# Side chains at an interface: a minibinder for a putative gamma-glutamylcyclotransferase

The target is a putative gamma-glutamylcyclotransferase from Maribellus.

Target sequence: MQQVFVYGSLLFSEVVYALTGTSFPTQEGILHNFRRFAVCGADYPAVFPRTGSKVKGKLLQNVDSRSLEILKFYEGDEYECISATIHVKNKRTEALVFVWKGDAKLLNGNWDEKQFRETSLETYIQKIVPETRLAFEAWQARAFNPR

Starting binder sequence: MDRFLRRARRIFRRYRYIAFLIDAFARTGIERFRRAAFILVRRYFFRGRFRPRLSGEERRFVERFLRFLER

Predicted starting complex, target first:
Amino acid sequence: MQQVFVYGSLLFSEVVYALTGTSFPTQEGILHNFRRFAVCGADYPAVFPRTGSKVKGKLLQNVDSRSLEILKFYEGDEYECISATIHVKNKRTEALVFVWKGDAKLLNGNWDEKQFRETSLETYIQKIVPETRLAFEAWQARAFNPR
Amino acid sequence: MDRFLRRARRIFRRYRYIAFLIDAFARTGIERFRRAAFILVRRYFFRGRFRPRLSGEERRFVERFLRFLER
């Protein structure tokens, strides 16, 4: 079981449930020395190291290995999954975080969570996430090619 | 067909999920690999503007490749 710190589309429980089939317990948390950026040309954000900055987000708790594999596939090759310290109230805990590893020049400005909820979330639930699940199942099958 | 797939693999070389699914489809002909590759290519190249940055010729190739995968 793992904890995963989320700060973008995965803040929305509808997205997490549509991806994983699971509702995880959550807590609010803070990731220090990172900043959340808008990604140029995208409706999703990314975090990248920035001394002195912080990112408010959620810890997904009790994330099983299959759900984590789905989340890694969903984030794809633009993000690296790393372990980082998350502050929860007055305690520290460790969690996995998806950190940007794409072209840093695409990171600019602030991501607008409210705008994402209003203009993008429905498309994620109805199309992007279901299509991602279909692709994930095919990805799993490539390792278990029967015959 | 080999030249078409070879160019696709060159363009997608840094996208391990896409590259594996294209290879799996090329080796097996299994439909679910084609469909999964279509989903990911569309996601990475047309949902997020200009990722990766492509020449005009490369972009036209990816558009042709998407139509090929869509079938």

None of these binders has been made or tested, so every structure and every effect on binding is a prediction.

## Helices 2 and 3 of the binder

The first mutant, Ile39→Gln, is predicted to be highly detrimental. In the parent sequence, the best design so far, Ile39 on helix 3 rests against target Glu131. Glutamine replaces this branched hydrocarbon with a flexible amide, and the model can no longer place the binder reliably. Poorer packing may contribute, but one such contact hardly explains so large a loss.

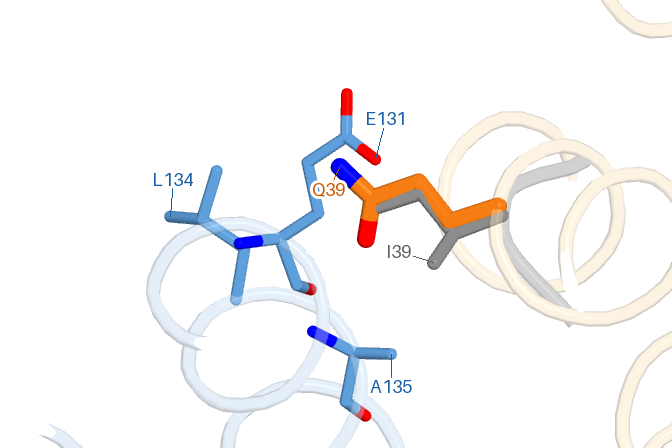
Ile39→Gln, overlaid on the parent pose near target Glu131, Leu134 and Ala135, with the old side chain gray, the new one orange and target residues blue. The close-ups each come from a single predicted structure, whose polar contacts are dashed; the description keeps to bonds found in a majority of the models.

For Tyr17→Arg, computed binding is far weaker than that of the parent sequence. Tyr17, on helix 2, lies against target Phe73, Gly76 and Trp139, and without it no dependable pose emerges. A flexible, charged chain is probably a poor substitute for a flat ring beside these aromatic residues.

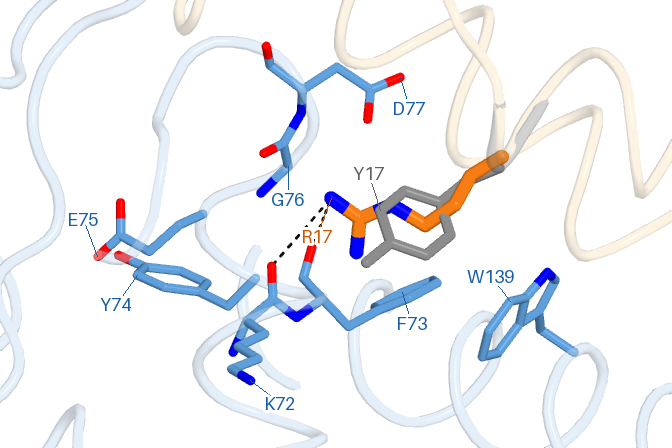
Tyr17→Arg beside target Phe73, Gly76 and Trp139.

With Arg14→Glu + Ala36→Leu, the modelled grip loosens sharply. In the parent, loop residue Arg14 only grazes target Asp77, while Ala36 on helix 3 sits against target Ala135. The mutant has no trustworthy pose. Glutamate could repel the aspartate, or leucine could crowd a close approach between helices; the pair cannot tell us which.

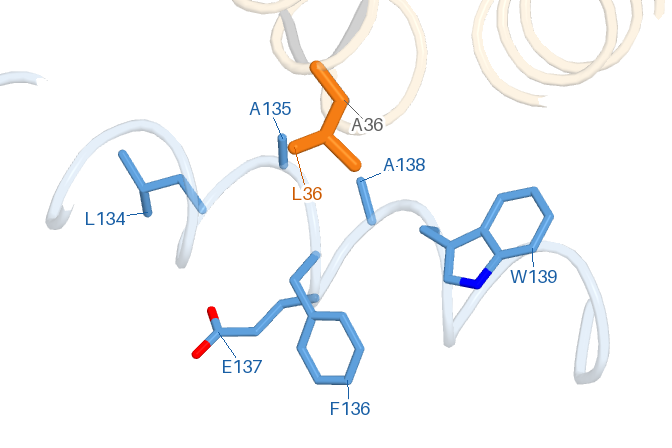
Ala36→Leu, overlaid on the parent pose near target Ala135, Ala138 and Trp139.

## Helix 4 and the aromatic patch

Arg49→Ser is a probable improvement in the model. Arg49, on binder helix 4, has no lasting contact with the target. Serine hydrogen-bonds to target Glu78 and nestles against Trp100 and Leu106. An acidic neighbour might seem to invite arginine, but the site appears to suit a short side chain that holds its polar group near the backbone. Ser49 joins the parent sequence.

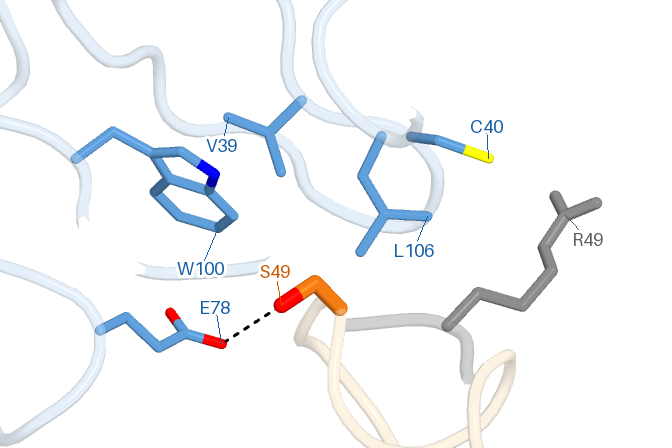
Arg49→Ser near target Glu78, Trp100 and Leu106, with the old binder overlaid on the new pose.

Tyr17→His decreases the binder's predicted affinity. Histidine still touches target Phe73 and Trp139, but loses the contact with Gly76 and the backbone hydrogen bond to Asp77 that tyrosine has in this parent. The smaller, more polar ring seems to cover too little of the patch. Tyr17 stays.

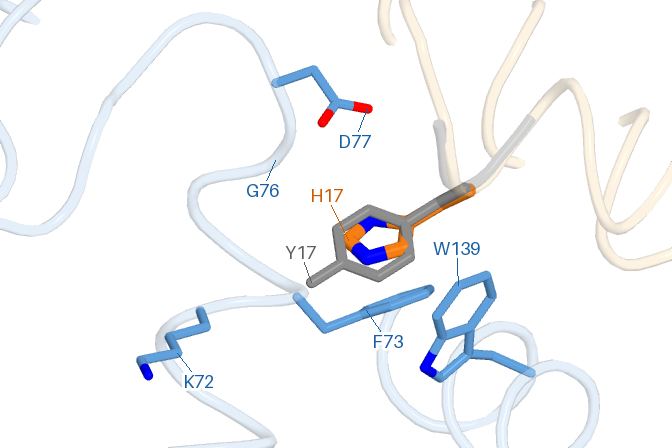
Tyr17→His among target Phe73, Gly76, Asp77 and Trp139.

After Tyr15→Trp + Leu40→Glu, computed binding deteriorates severely. The binder's loop residue Tyr15 merely brushes target Asp77 and Glu78, whereas Leu40 on helix 3 fits against target Phe73 and Ala135. The mutant yields no reliable pose. Stripping water from a carboxylate to set it against nonpolar residues is costly, which makes Glu40 the natural suspect, although the tryptophan could share the blame.

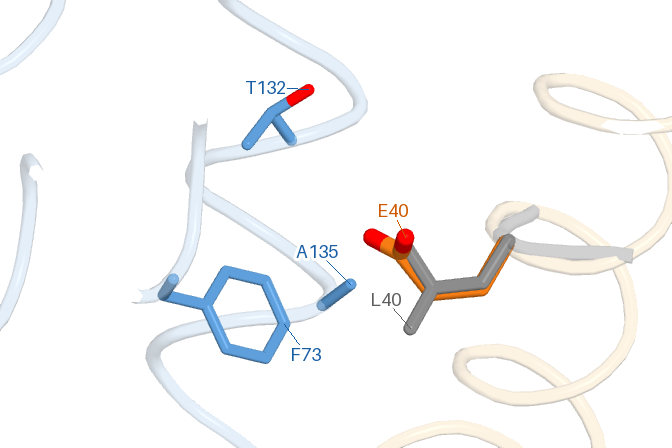
Leu40→Glu, overlaid on the parent pose beside target Phe73, Thr132 and Ala135.

## The target's acidic loops

The Arg16→His + Ser49→Gln mutant is predicted to be detrimental. On binder helix 2, histidine keeps Arg16's backbone hydrogen bond to target Asp77, but trades the salt bridge for an ordinary hydrogen bond and packing. Gln49 leans on target Glu78 without serine's hydrogen bond or its contacts with Trp100 and Leu106. Either change could account for the decline, and neither is kept.

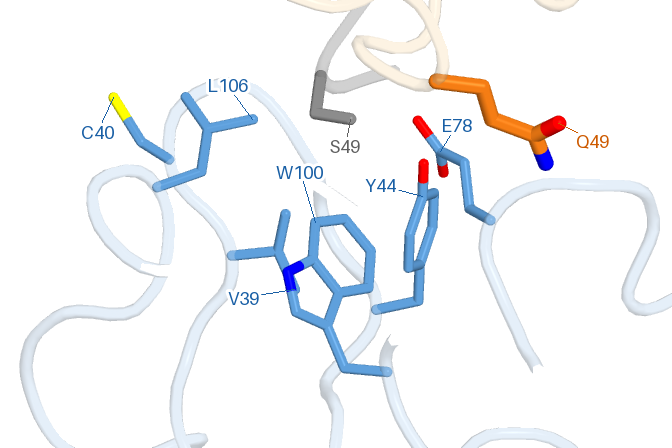
Ser49→Gln near target Glu78, Trp100 and Leu106.

Arg47→Asn + Pro52→Glu gives stronger computed binding than the parent sequence. Arg47, in the loop before helix 4, forms a salt bridge with target Asp43 and touches Ile128. Asparagine instead hydrogen-bonds to the backbone and side chain of Asp43, and to Tyr124. On helix 4, Pro52 scarcely reaches target Leu106, while glutamate lies along Cys40, Gly41 and Leu106.

Elsewhere, binder Gly48 gains a backbone-to-backbone hydrogen bond with target Gly41, and binder Arg43 meets target Tyr74. The short amide may let the two loops draw together, but the credit belongs to the pair, and both edits are carried forward.

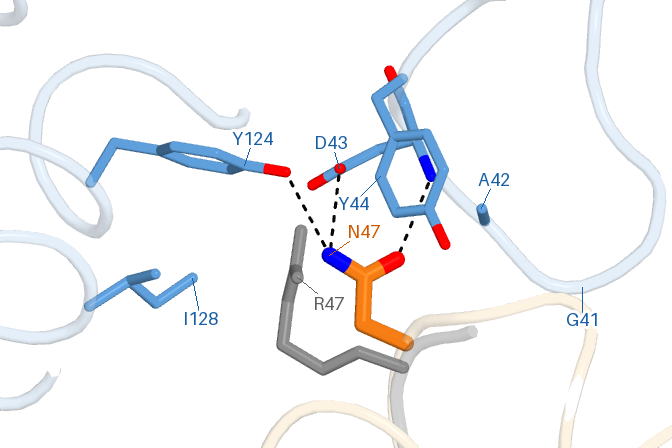
Arg47→Asn near target Gly41, Asp43, Tyr124 and Ile128.

With Arg43→Tyr, the predicted grip loosens. Arg43, on helix 3, lies against target Tyr74 and hydrogen-bonds to its backbone and to Thr132. Tyrosine instead bonds to target Asp43 and touches Thr123, Tyr124 and Ile128, and the whole binder shifts. Binder Tyr15 and Arg16 now reach target Tyr44, but Arg16 lets go of target Asp77 and Tyr17 leaves target Gly76. The new contacts apparently do not repay those losses, so Arg43 remains.

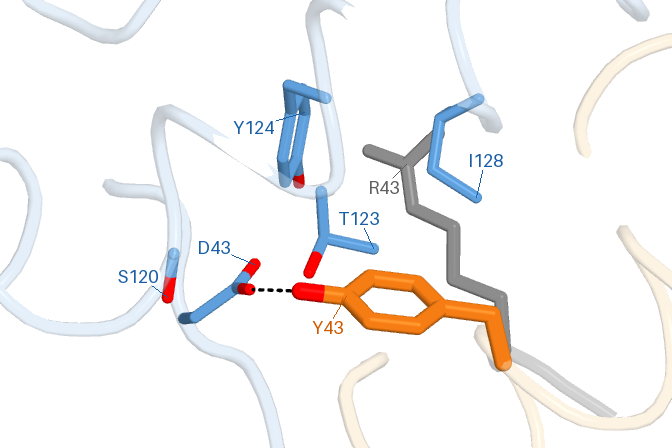
Arg43→Tyr near target Asp43, Thr123, Tyr124 and Ile128, with the old binder overlaid on the new pose.

Ser49→Arg is a probable impairment, and a large one, in the model. The restored arginine touches target Leu106 but gives up serine's backbone and side-chain hydrogen bonds to Glu78 and its contact with Trp100. Nearby, binder Asn47 loses its bond to the target Asp43 backbone, binder Tyr44 leaves target Glu78, and binder Arg43 leaves target Tyr74. This single edit confirms the preference for serine and suggests that a long side chain here unsettles its neighbours.

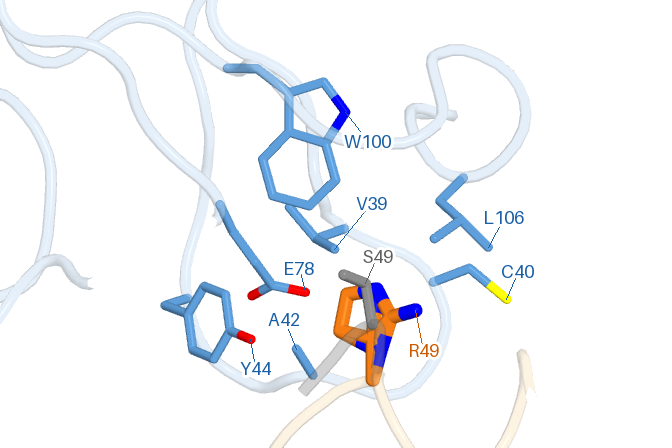
Ser49→Arg near target Glu78, Trp100 and Leu106.

Glu52→Gly greatly decreases predicted affinity. Glycine keeps no stable contact where glutamate met target Cys40, Gly41 and Leu106, and binder Asn47 again loses its bond to the target Asp43 backbone. Glutamate makes no salt bridge here, so its value may lie in the surface it supplies. Glycine's flexibility could also weaken helix 4. The parent keeps Glu52.

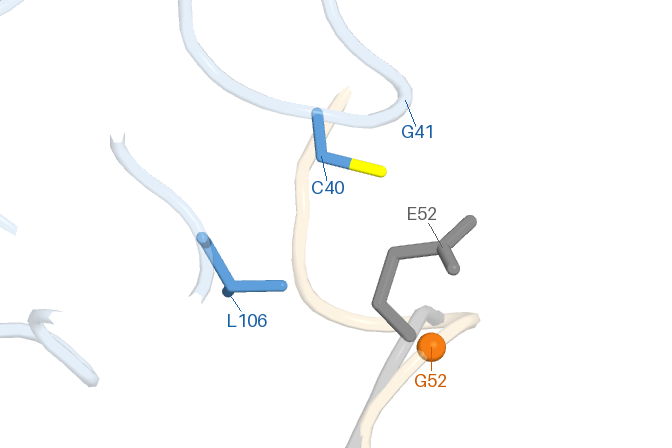
Glu52→Gly beside target Cys40, Gly41 and Leu106.

## Along the target's C-terminal helix

After Ile39→His, modelled binding remains comparable. Histidine keeps the contact with target Glu131 but not the one isoleucine now makes with Ala135. Binder Arg43 gains a contact with target Ile128, while Ser49 loses its backbone bond to target Glu78. Position 39 thus need not be strictly nonpolar. The contacts do not explain why glutamine fares so much worse, though that edit has a different parent. Ile39 is retained.

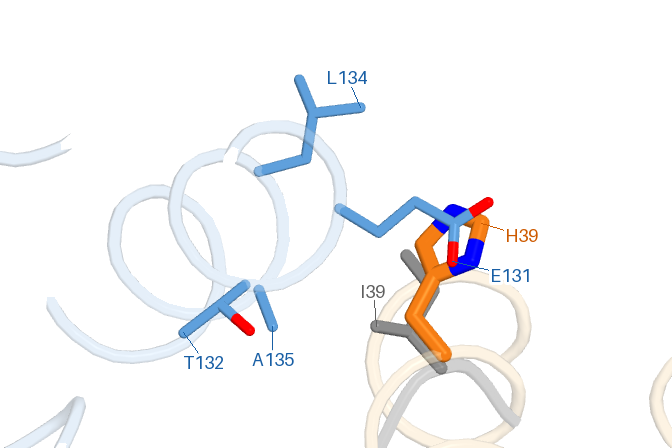
Ile39→His near target Glu131 and Ala135.

The Phe20→Glu mutant is predicted to be beneficial. Phe20, on helix 2, rests on target Trp139 and Arg142. Glutamate engages the same residues through a hydrogen bond and a salt bridge, respectively. Tryptophan's ring NH and arginine's guanidinium are both donors, which plausibly explains why a carboxylate suits them. Binder Phe33 also gains contacts with target Ala141 and Asn145, although Arg16 loses its salt bridge to target Asp77 and Arg43 its packing with target Tyr74. Glu20 enters the parent sequence.

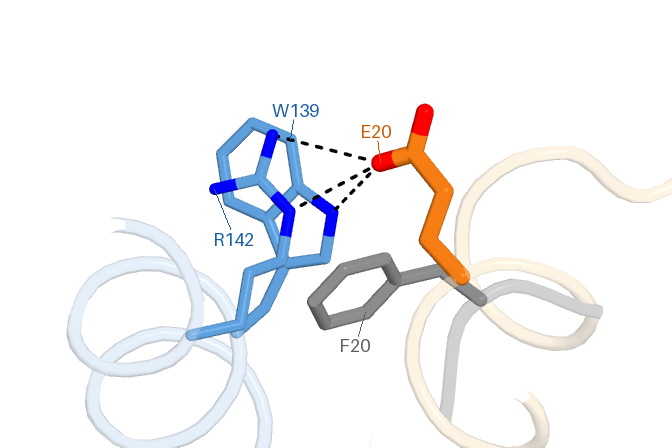
Phe20→Glu beside target Trp139 and Arg142.

For Arg42→Trp, computed binding is on par with the parent sequence. Arg42, on helix 3, pairs with target Glu131 but also sits near the like charge of Lys127. Tryptophan removes both attraction and repulsion and lies against the lysine, so the effects may cancel. Binder Arg43 regains target Tyr74, while Asn47 loses its bond to the target Asp43 backbone and Ser49 leaves target Trp100. The edit is not adopted.

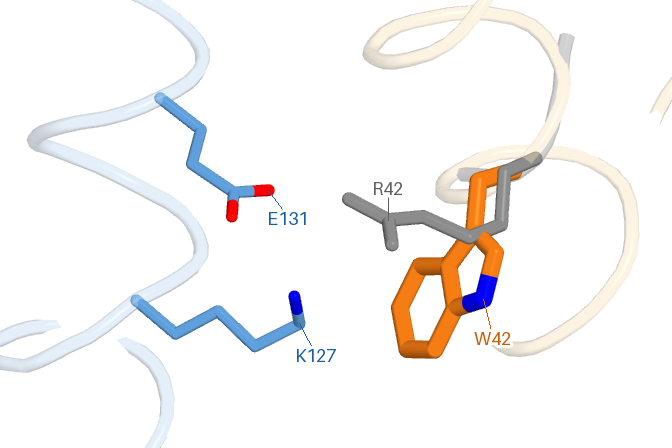
Arg42→Trp beside target Lys127 and Glu131.

## Helix 2 and its surroundings

With Tyr17→Leu + Arg32→His, the modelled grip loosens. Leucine retains target Phe73 and Trp139 and makes a backbone hydrogen bond to Asp77, but misses Lys72 and Gly76, which tyrosine reaches in this parent. On helix 3, His32 preserves arginine's contact with target Ala138 and adds a bond to its backbone. Reduced coverage at position 17 is the likelier cause, though the edits are not separated, and both are dropped.

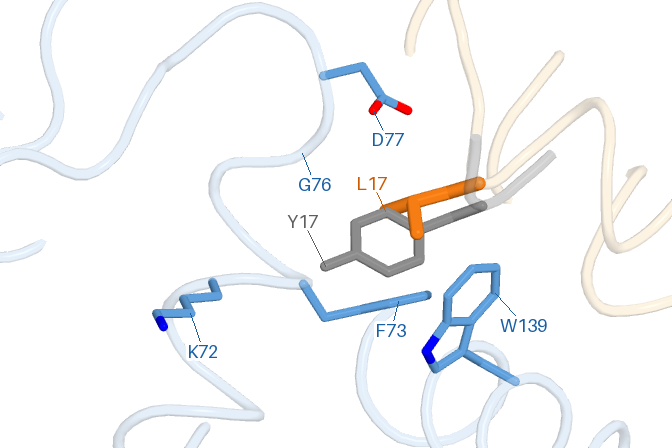
Tyr17→Leu among target Lys72, Phe73, Gly76, Asp77 and Trp139.

Arg27→Tyr is a probable wash in the model. Arg27, on helix 2, only skims target Arg142 and Asn145, and tyrosine finds no persistent partner. Binder Phe33 slips from target Asn145 as Arg43 recovers target Tyr74. Position 27 seems too peripheral to matter much, and the parent is unchanged.

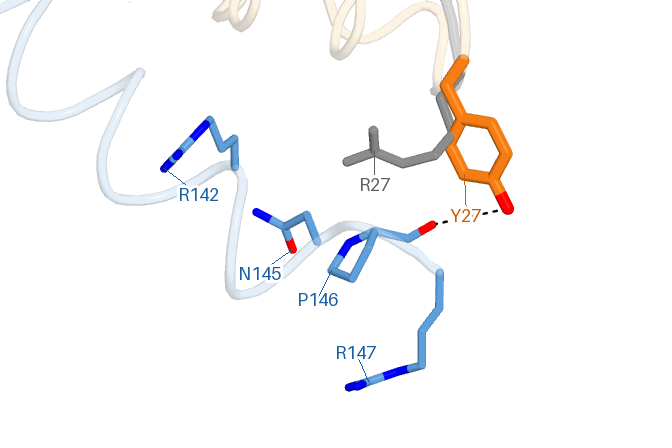
Arg27→Tyr near target Arg142 and Asn145.

Tyr17→Trp + Glu20→Trp decreases predicted affinity. Trp17 covers target Phe73, Gly76, Asp77 and Trp139 but not Lys72. Trp20 touches target Trp139 and Arg142 without glutamate's hydrogen bond or salt bridge. Binder Arg16 and Arg43 recover their interactions with target Asp77 and Tyr74, yet Leu21 loses target Trp139, and Phe33 loses target Ala138 and Ala141. The bulky rings may prop the helices apart, or the lost polar bonds may matter more. Neither edit is kept.

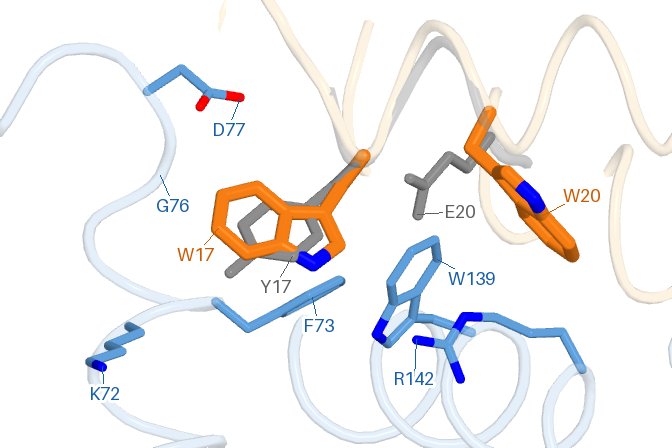
Tyr17→Trp + Glu20→Trp near target Phe73, Gly76, Asp77, Trp139 and Arg142.

After Tyr17→Glu, computed binding deteriorates. Glutamate still meets target Phe73 and Trp139, but abandons Lys72 and Gly76 and brings a negative charge close to Asp77. Binder Phe33 also loses target Asn145, while Arg43 regains target Tyr74. The carboxylate that helps at position 20 has an arginine partner there; here it faces likely repulsion and covers less surface. Tyr17 remains.

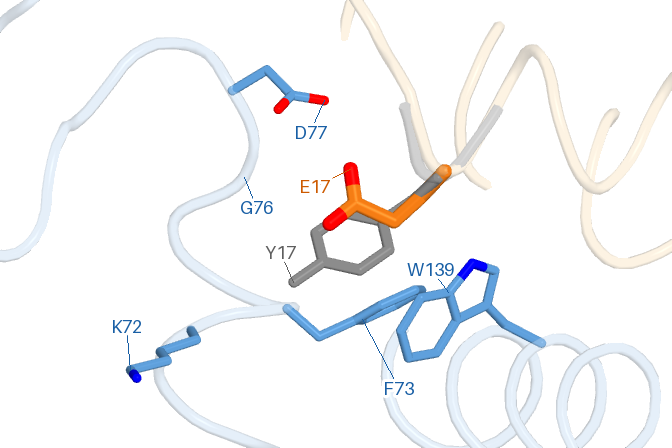
Tyr17→Glu near target Lys72, Phe73, Asp77 and Trp139.

## What the target asks of a binder

The best design carries Phe20→Glu + Arg47→Asn + Arg49→Ser + Pro52→Glu. It has a confidently modelled interface and is predicted to bind far better than the starting binder.

Final binder sequence: MDRFLRRARRIFRRYRYIAELIDAFARTGIERFRRAAFILVRRYFFNGSFRERLSGEERRFVERFLRFLER

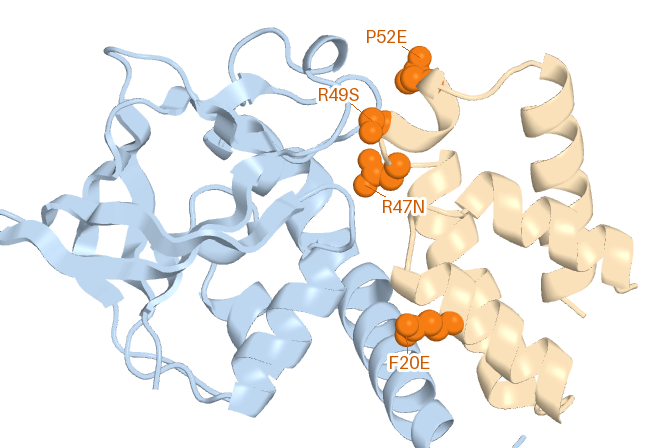
The final complex, with the target pale blue, the binder pale orange and the side chains that differ from the start as orange spheres.

On binder helix 2, the predictions favor tyrosine at position 17, spanning target Lys72, Phe73, Gly76 and Trp139; every mutant that replaces it fares worse. At position 20 they favor a carboxylate facing target Trp139 and Arg142.

On helix 3, they favor Arg43, with its hydrogen bonds to the target's Tyr74 backbone and Thr132. Small Ala36 and nonpolar Leu40, both against target Ala135, look worth keeping, although the evidence comes only from paired edits. Position 39 accepts isoleucine or histidine, and binder positions 27 and 42 tolerate the aromatic residues tried.

Around helix 4, they favor short polar side chains: Ser49 for target Glu78, and Asn47 for target Asp43 and Tyr124. Asn47 is supported only together with Glu52, whose side chain rests on target Cys40.

In the binder, the predictions argue against glutamine at 39, tyrosine at 43, a long side chain at 49, glycine at 52 and either charge at 17. Even beside this target's acidic loops, they favor a well-placed hydrogen bond over positive charge alone.